The target was a NIPSNAP domain-containing protein from Chloroflexota.

Target sequence: MLFMLKETWPTKSSVDVGKVAVQILSMPLPSYVKMYGPFVTLGGDGIKVYTVYDAEKGHEEEWHKELMKQQAEHFGIEGFKSSVEVVLSVQDALPLVGLSL

Starting antibody Fv, with the heavy and light chains each numbered sequentially: VH: EVQLQESGPSLVKPSQTLSLTCSVTGDLVSSGVWSWIRKFPGNKLEYMGYISSDGRTYYHPSLKSRISITRDTSKNQYYLQLNSVTTEDTATYYCASMETLVWGAGTTVTVSS VL: DIVLTQSPATLSVTPGDSVSLSCRASQSVSFILHWYQQKSHESPRLLIKYASILESGIPSRFSGSGSGTDFTLSINSVETEDFGMYFCQQQNQVPVTFGGGTKLEIK

A model of the two together, with the target as the first chain:
């Protein structure tokens, strides 16, 4: 199952976000999760980061809870926002509209 | 300034339990992620496992049946137990912080009759 | 398990030479790769964290680059105190793994 994590914050909050990032990154990923990214872009309103996680079958709920826990570590950081979405690969999405690769 | 120091026996007999202590200064064991690593003769490093700030542990699969990592937050220490040791467990053992990447001085343990 | 392959196994140089040490991962470790120096009878000393960030107190002649699977530690103008062992470590995914090391020795 693919999870898309989007994080945004104003540039002035980057030191506080960085402290949480070190805490999170010190914990290696479990063997049932692969990470793609993180990918960073700079906008007029701050920093945006996109990360995709691929959790193996049978570990989807466990990984979703872990992602939510990690996002909760940012509570109190001014202007920090995050969202987690379940997304599909193009291979899984195309059949829903009667197409294939 | 985080500092870590290993202590324990330098000689352990085969089939016994190896027990090591890591004493931490400059940080709280309750708030970090703390690991054990060993270096074999021949300079090969093996990551053994860790204990997280909430007390959860990870163990390397090859050691899972005989390793235990515990902590005592009141003493600011964490511990390694390795059961049923053989001569292949002869190594220099290090404790380390996974957050700051600081290592202890290391303690050499020989497993021999 | 993610295998880290360091090359060369031994690098013989004269002080003042500039060198590059390679660490290659069997699969992506993103940027979560660290470099250590270990001299005889000492504990490992962190040089570079997260592929490219110089640790505080480490001389600026050390630098790191790379992401994903290919990483390089560079030493600009090797000094006599730089001789010893160099290890890479990935901390991206369990089990955490180390490279086999590169020995930097005087020619």

All structures and changes in binding described here were computed predictions, and none was checked by experiment.

## Trial 1: Heavy 99 and light 94

Heavy p.Glu99Thr with light p.Val94Tyr left the modelled interface essentially unchanged. In CDR-H3, threonine replaced glutamate's packing against target Ser26 with a hydrogen bond. In CDR-L3, tyrosine kept the main-chain hydrogen bond to target Leu29 but lost valine's packing on Pro28 and Pro30. Gain and loss may have cancelled, and the starting antibody remained the working design.

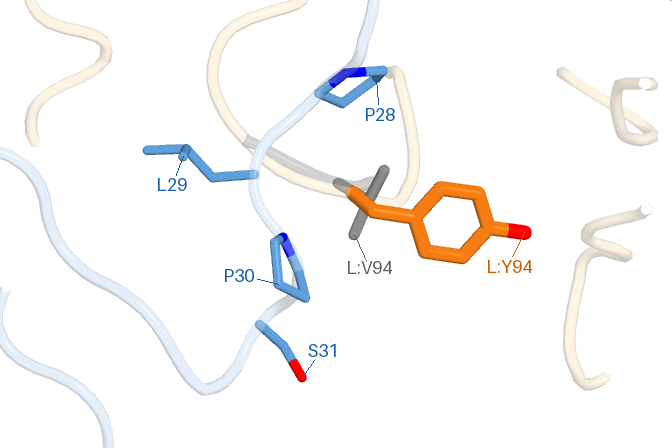
Light p.Val94Tyr is shown by target Pro28, Leu29, Pro30 and Ser31, with the old side chain gray, the new one orange and target residues blue. Only one of the repeated predictions is pictured each time, with dashes for its possible hydrogen bonds; only those that persist from model to model count as bonds in the text.

## Trial 2: Heavy 33 and 50

With heavy p.Val33Ala and p.Tyr50Val, the antibody was expected to be a much weaker binder. Val33 in CDR-H1 and Tyr50 in CDR-H2 had both rested against target Met27, and the tyrosine also met Pro28. Shrinking both probably stripped nonpolar cover from this loop, although the variant could not be placed reliably. It was discarded.

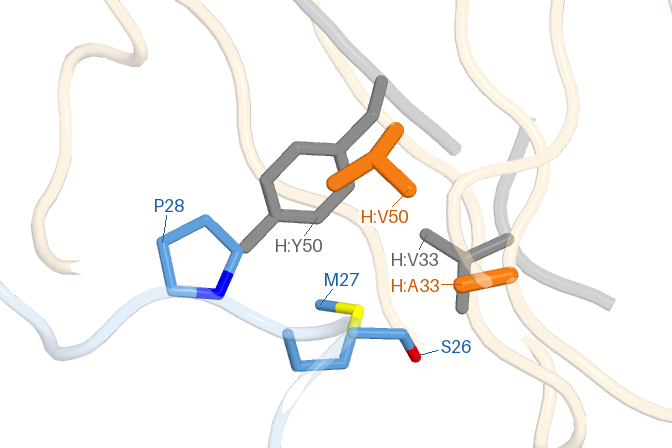
Heavy p.Val33Ala and p.Tyr50Val are shown with target Ser26, Met27 and Pro28.

## Trial 3: Light 93

Light p.Gln93Asp made the modelled interface deteriorate sharply. This CDR-L3 glutamine had lain against target Leu29 and Ser31 and hydrogen-bonded to the backbone of target Pro30 and Val33. Aspartate is shorter, charged and unable to donate side-chain hydrogen bonds, which may explain why no dependable binding arrangement emerged. Glutamine stayed.

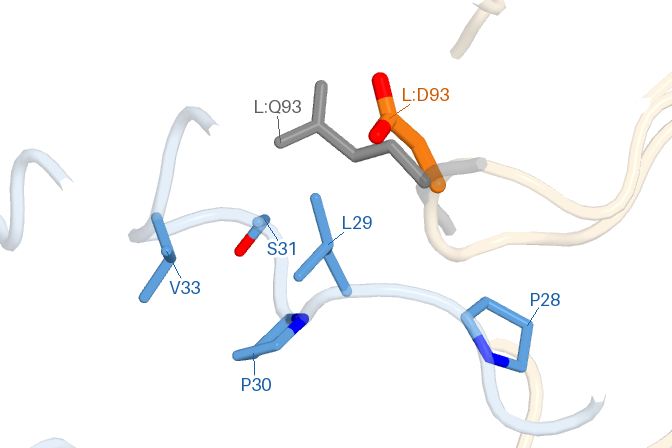
Light p.Gln93Asp is shown with target Pro28, Leu29, Pro30, Ser31 and Val33.

## Trial 4: Light 30

After light p.Ser30Trp, predicted binding was about the same. The CDR-L1 serine had hydrogen-bonded to the backbone of target Gly37, whereas tryptophan spread over Met35, Gly37 and Pro38. Broad packing apparently compensated for the lost bond without surpassing it, so serine was retained.

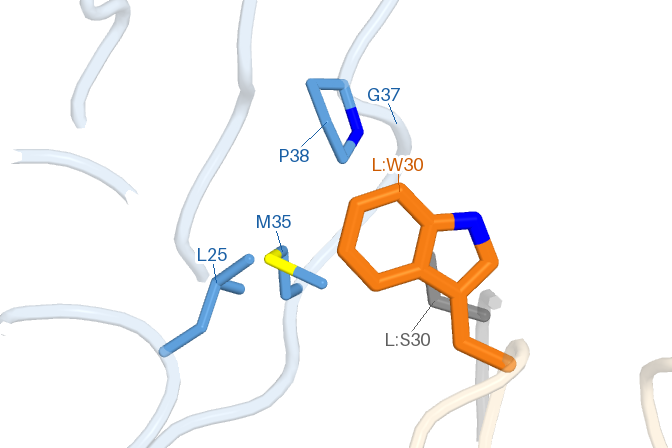
Light p.Ser30Trp is shown with target Leu25, Met35, Gly37 and Pro38.

## Trial 5: Light 94

Light p.Val94Arg was expected to give a stronger binder. Like valine, arginine packed on target Pro28 and Pro30 and kept the main-chain bond to Leu29, so local contacts did not explain the gain. Elsewhere, heavy Ser53 gained a hydrogen bond to target Gln23 and heavy Ser52 left target Met27, hinting at a small shift in fit. This variant became the working design.

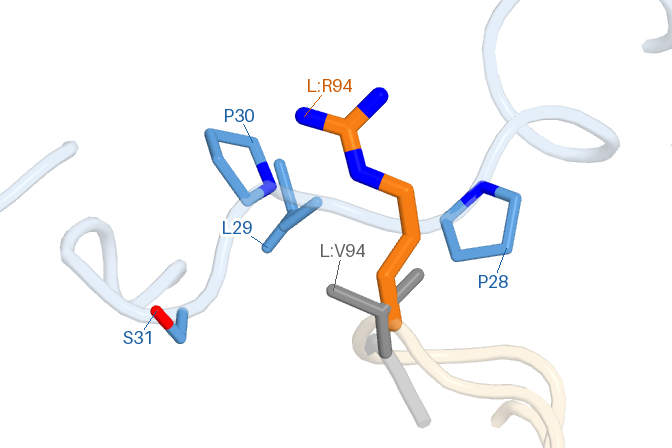
Light p.Val94Arg is shown with target Pro28, Leu29, Pro30 and Ser31.

## Trial 6: Heavy 98 and 99

The modelled interface deteriorated severely under heavy p.Met98Gln and p.Glu99Leu. Met98 had touched target Ser26 and Pro28, while Glu99 lay along the target helix at Val22, Gln23 and Ser26. Leucine could offer no hydrogen bonds to that partly polar surface, but without a trustworthy model of the complex, neither substitution could be singled out. Both were dropped.

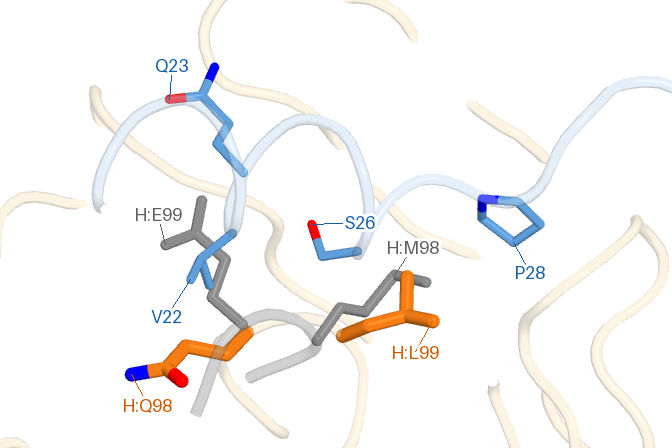
Heavy p.Glu99Leu and p.Met98Gln are overlaid on the earlier design's pose, by target Val22, Gln23, Ser26 and Pro28.

## Trial 7: Heavy 33 and light 96

Combining heavy p.Val33Leu with light p.Val96Thr was expected to produce a far weaker binder. The heavy valine had contacted target Met27, and the light valine, in CDR-L3, target Pro28. Leucine might have crowded the first site, or threonine's hydroxyl might have suited the second poorly. The variant's placement was too uncertain to decide, and both valines stayed.

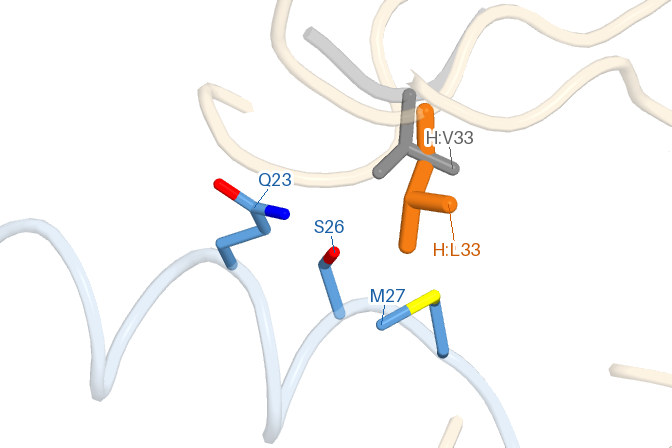
Heavy p.Val33Leu is overlaid on the earlier design's pose, by target Gln23, Ser26 and Met27.

## Trial 8: Heavy 50 and light 91

Heavy p.Tyr50Gly together with light p.Gln91Asp caused a large deterioration in the modelled interface. The tyrosine had covered target Pro28, and the CDR-L3 glutamine had packed on target Ser26 and bonded to its backbone. The antibody now sat differently, with Gly50 grazing target Phe75 and Asp91 against target Met68. Losing both supports plausibly dislodged it, and the pair was rejected.

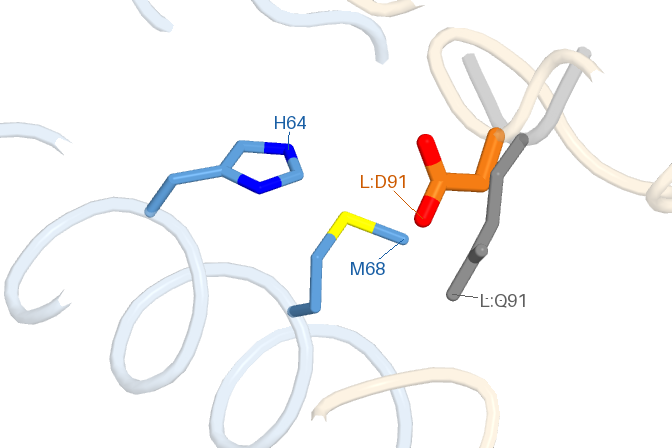
Light p.Gln91Asp is shown by target His64 and Met68, with the old binder overlaid on the new pose.

## Trial 9: Heavy 50 and light 94

A variant carrying heavy p.Tyr50Arg and light p.Arg94Pro was expected to be a much weaker binder. No credible complex emerged, but both substitutions were chemically suspect. One put a charge where an aromatic ring had met target Pro28. The other removed Arg94's contacts with the target's prolines in favor of a residue with no backbone NH, endangering the main-chain bond to Leu29. Neither was kept.

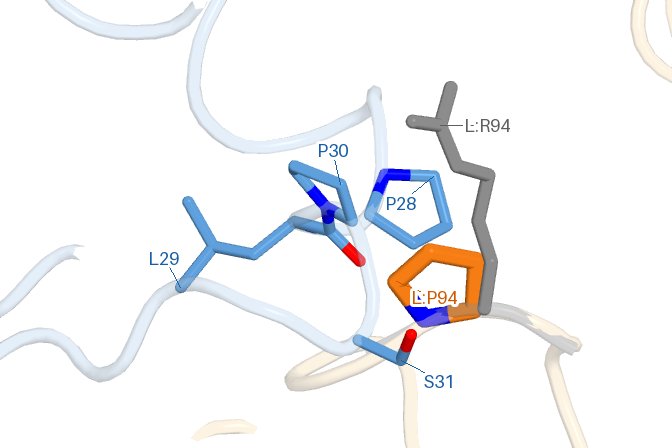
Light p.Arg94Pro is overlaid on the earlier design's pose, by target Pro28, Leu29, Pro30 and Ser31.

## Trial 10: Light 94 and 96

Light p.Arg94Ser and p.Val96Thr made little difference to the modelled interface. Serine gave up the packing on target Pro28 and Pro30 but preserved the main-chain bond to Leu29, and threonine only brushed Pro28. This suggested that the backbone mattered most at light 94, and that heavy Leu33 had been the likelier problem in trial 7. The working design was unchanged.

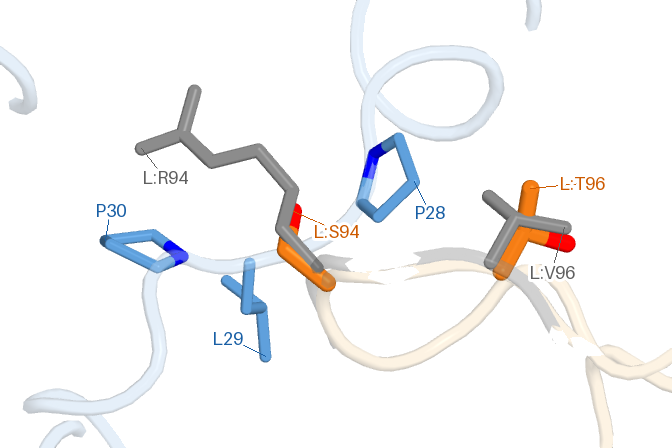
Light p.Arg94Ser and p.Val96Thr are shown with target Pro28, Leu29 and Pro30.

## Trial 11: Heavy 98 and light 92

With heavy p.Met98Gln and light p.Asn92Leu, the modelled interface improved. In CDR-L3, leucine kept asparagine's main-chain bond to target Leu29 and added nonpolar packing on Leu29 and Met35. Heavy Gln98 stayed against target Ser26 but no longer reached Pro28.

Heavy Val33 gained contact with target Ser26, and light Ile32 and Tyr50 with target Leu25. Heavy Ser53 lost its bond to target Gln23, and light Gln91 its hold on target Ser26. The new hydrophobic packing was an attractive explanation, but the substitutions were not tested separately. Both entered the working design, and the tolerance of Gln98 cast suspicion on Leu99 in trial 6.

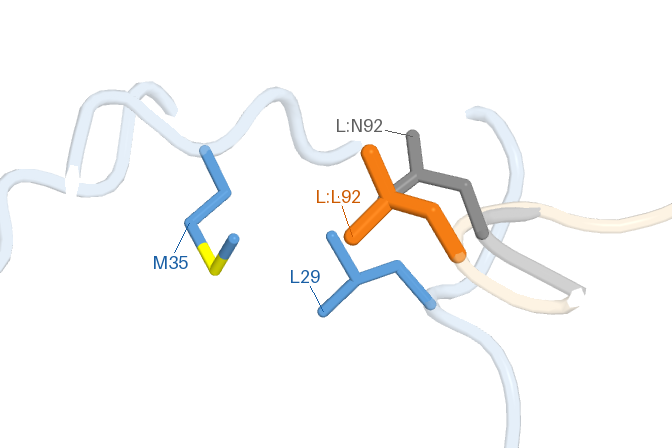
Light p.Asn92Leu is shown with target Leu29 and Met35.

## Trial 12: Light 30 and 91

Light p.Ser30Phe with p.Gln91Ala was expected to yield a weaker binder. Phenylalanine traded the bond to target Gly37 for packing on Met35. Alanine could not reproduce the bond that Gln91 now made to the backbone of target Leu25, and scarcely reached Leu25 or Pro28. Heavy Val33, heavy Tyr50 and light Tyr50 also lost contacts. Light Gln93 gained packing on target Leu29, apparently too little to compensate, and the variant was set aside.

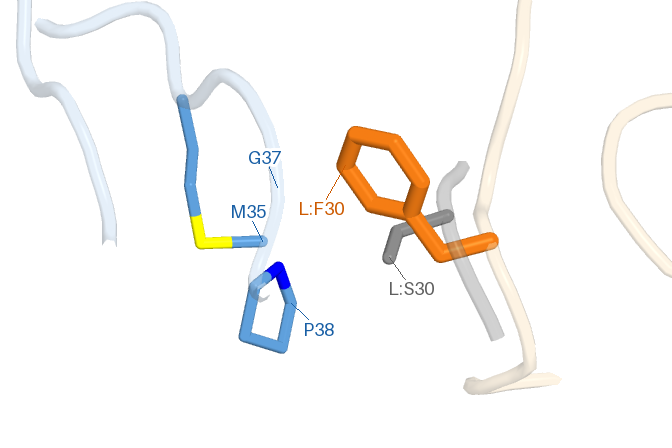
Light p.Ser30Phe is shown with target Met35, Gly37 and Pro38.

## Trial 13: Light 92

On introducing light p.Leu92Pro, the modelled interface deteriorated drastically. Leucine had supplied both a main-chain bond to target Leu29 and packing on Leu29 and Met35. Proline restricts backbone geometry and probably distorted the pairing of CDR-L3 with the target loop, though no reliable structure was available to show it. Leucine was retained.

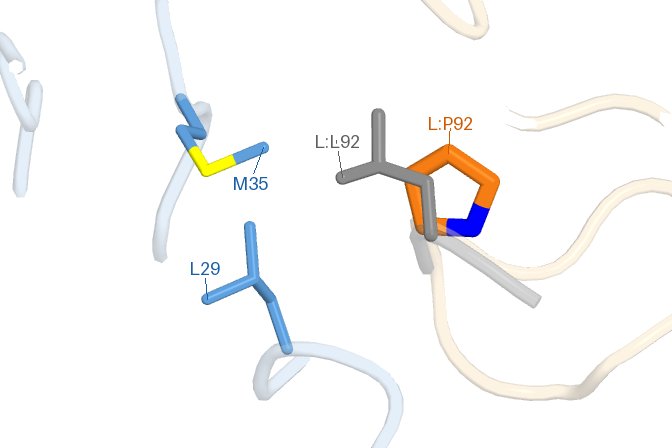
Light p.Leu92Pro is shown with target Leu29 and Met35.

## Trial 14: Light 30 and 94

Predicted binding held roughly level with light p.Ser30Leu and p.Arg94Val. Leucine exchanged the bond to target Gly37 for packing on Met35, while light Leu92 lost its own contact with that methionine. Valine kept the main-chain bond and proline packing but gave up arginine's packing on target Leu29 and its bond to the Pro28 backbone. Light Gln93 gained contact with target Leu29, and light Gln91 switched its bond from target Leu25 to Ser26. The pair was not adopted.

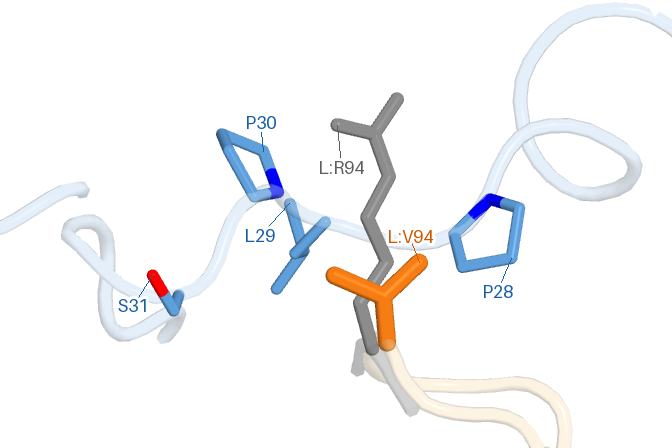
Light p.Arg94Val is shown with target Pro28, Leu29, Pro30 and Ser31.

## Trial 15: Light 94

Light p.Arg94Val alone was expected to make a stronger binder. Valine again shed arginine's extra contacts while holding target Pro28, Leu29 and Pro30. Light Gln93 gained packing on target Leu29 and Ser31, although light Gln91 lost its bond to target Leu25. This became the working design.

The reversal of trial 5 suggested that the preferred side chain depended on its surroundings, which now included light Leu92 and heavy Gln98. It also implied that light Leu30 had cancelled the benefit in trial 14, perhaps by losing serine's bond or competing for target Met35.

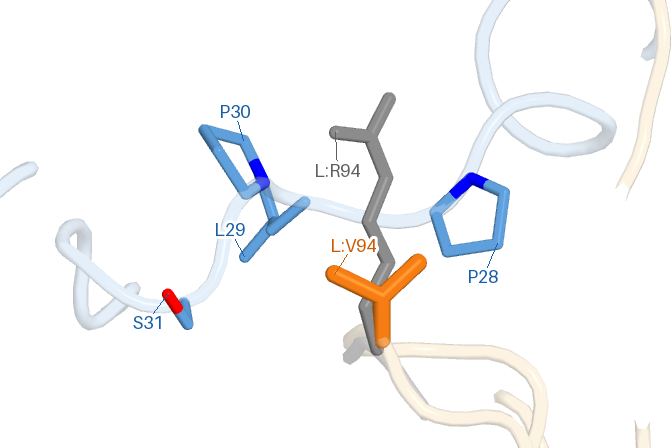
Light p.Arg94Val is shown beside target Pro28, Leu29, Pro30 and Ser31.

## Trial 16: Heavy 98 and light 91

The modelled interface deteriorated with heavy p.Gln98Met and light p.Gln91Met. Heavy Met98 regained target Pro28 but sacrificed the bond that glutamine now made to the Ser26 backbone. Light Met91 packed on target Ser26, where glutamine had made only glancing contact. Heavy Val33 also lost target Ser26, and heavy Glu99 lost target Gln23. Polar side chains may have suited this part of the helix better, and both glutamines stayed.

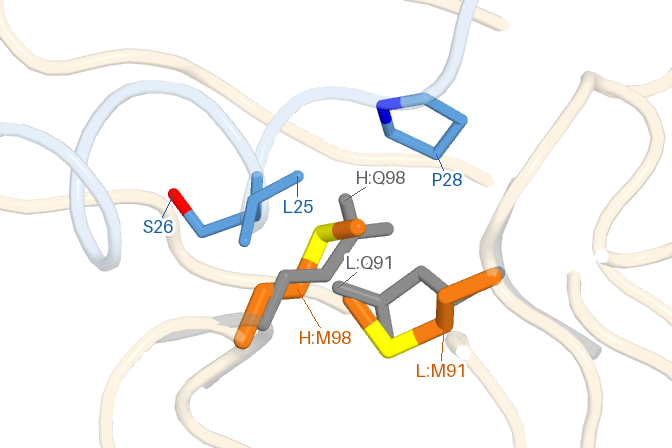
Heavy p.Gln98Met and light p.Gln91Met are shown with target Leu25, Ser26 and Pro28.

## Trial 17: Heavy 56

Heavy p.Arg56Asn had no appreciable effect on the modelled interface. The CDR-H2 arginine had sat near the similarly charged target Lys69. Asparagine removed that pairing but formed no lasting contact, and heavy Glu99 lost its packing on target Gln23. Any repulsion was probably minor or its relief was offset, so arginine remained.

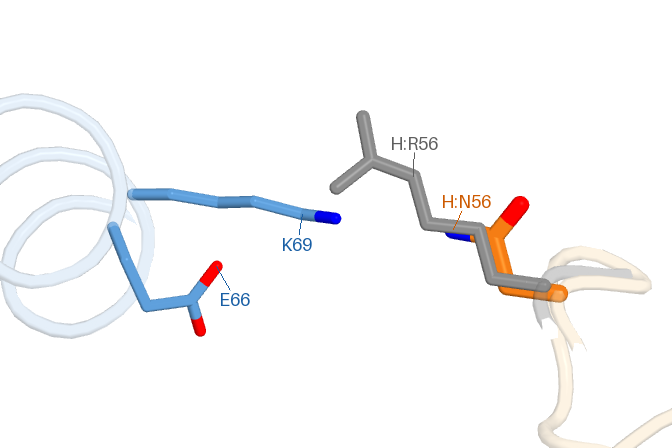
Heavy p.Arg56Asn is shown with target Glu66 and Lys69.

## Trial 18: Heavy 33 and light 96

With heavy p.Val33Ile and light p.Val96Arg, a far weaker binder was expected. Isoleucine still touched target Ser26 and Met27, and arginine still touched Pro28. However, heavy Tyr50 lost target Pro28 and heavy Glu99 lost target Gln23, while light Gln91 regained its bond to target Leu25. Added bulk, or a charge beside the proline, may have disturbed the neighboring residues. Both substitutions were rejected.

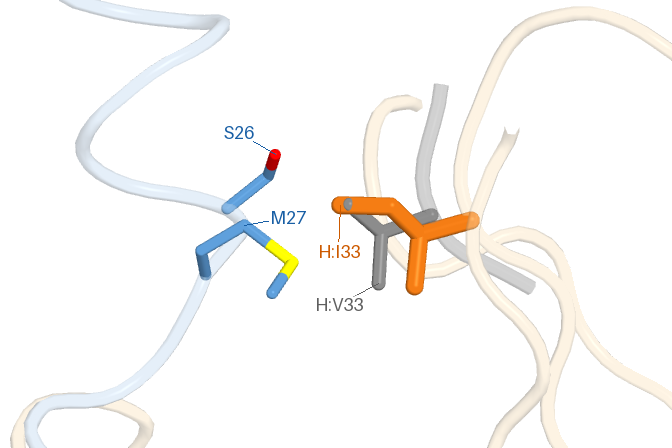
Heavy p.Val33Ile is shown with target Ser26 and Met27.

## The resulting design

The best design was that of trial 15. It differed from the start only by heavy p.Met98Gln and light p.Asn92Leu, and was expected to be a much stronger binder, with a confidently modelled interface.

Final sequences: VH: EVQLQESGPSLVKPSQTLSLTCSVTGDLVSSGVWSWIRKFPGNKLEYMGYISSDGRTYYHPSLKSRISITRDTSKNQYYLQLNSVTTEDTATYYCASQETLVWGAGTTVTVSS VL: DIVLTQSPATLSVTPGDSVSLSCRASQSVSFILHWYQQKSHESPRLLIKYASILESGIPSRFSGSGSGTDFTLSINSVETEDFGMYFCQQQLQVPVTFGGGTKLEIK

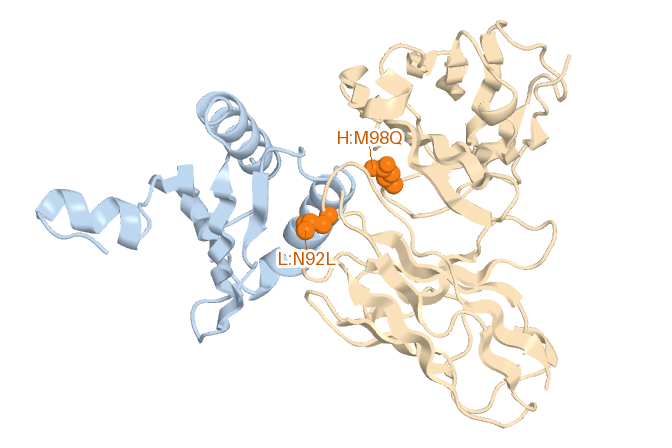
The whole final complex is shown with the target pale blue, the binder pale orange and side chains that differ from the start as orange spheres.

The predictions favored a binder that gripped the target loop from Met27 to Ser31 and the helix just before it. Light 92 and 94 supplied main-chain bonds to target Leu29, and light Gln93 supplied a neutral amide suited to the nearby target backbone. The best combination placed light Leu92 on target Leu29 and Met35, and polar heavy Gln98 at target Ser26. Light 94 accepted varied side chains, with valine preferred in the final setting.

Around target Met27 and Pro28, the models favored compact valines at heavy 33 and light 96 and an aromatic ring at heavy 50. Light Phe31, Ile32 and Tyr50 covered target Leu25 but were never varied. Larger residues brought no predicted gain over light Ser30.

The substitutions to avoid on these predictions were proline at light 92 and aspartate at light 93. Paired trials also argued, less directly, against proline at light 94, arginine at light 96, leucine at heavy 99, and replacing heavy Val33, heavy Tyr50 or light Gln91.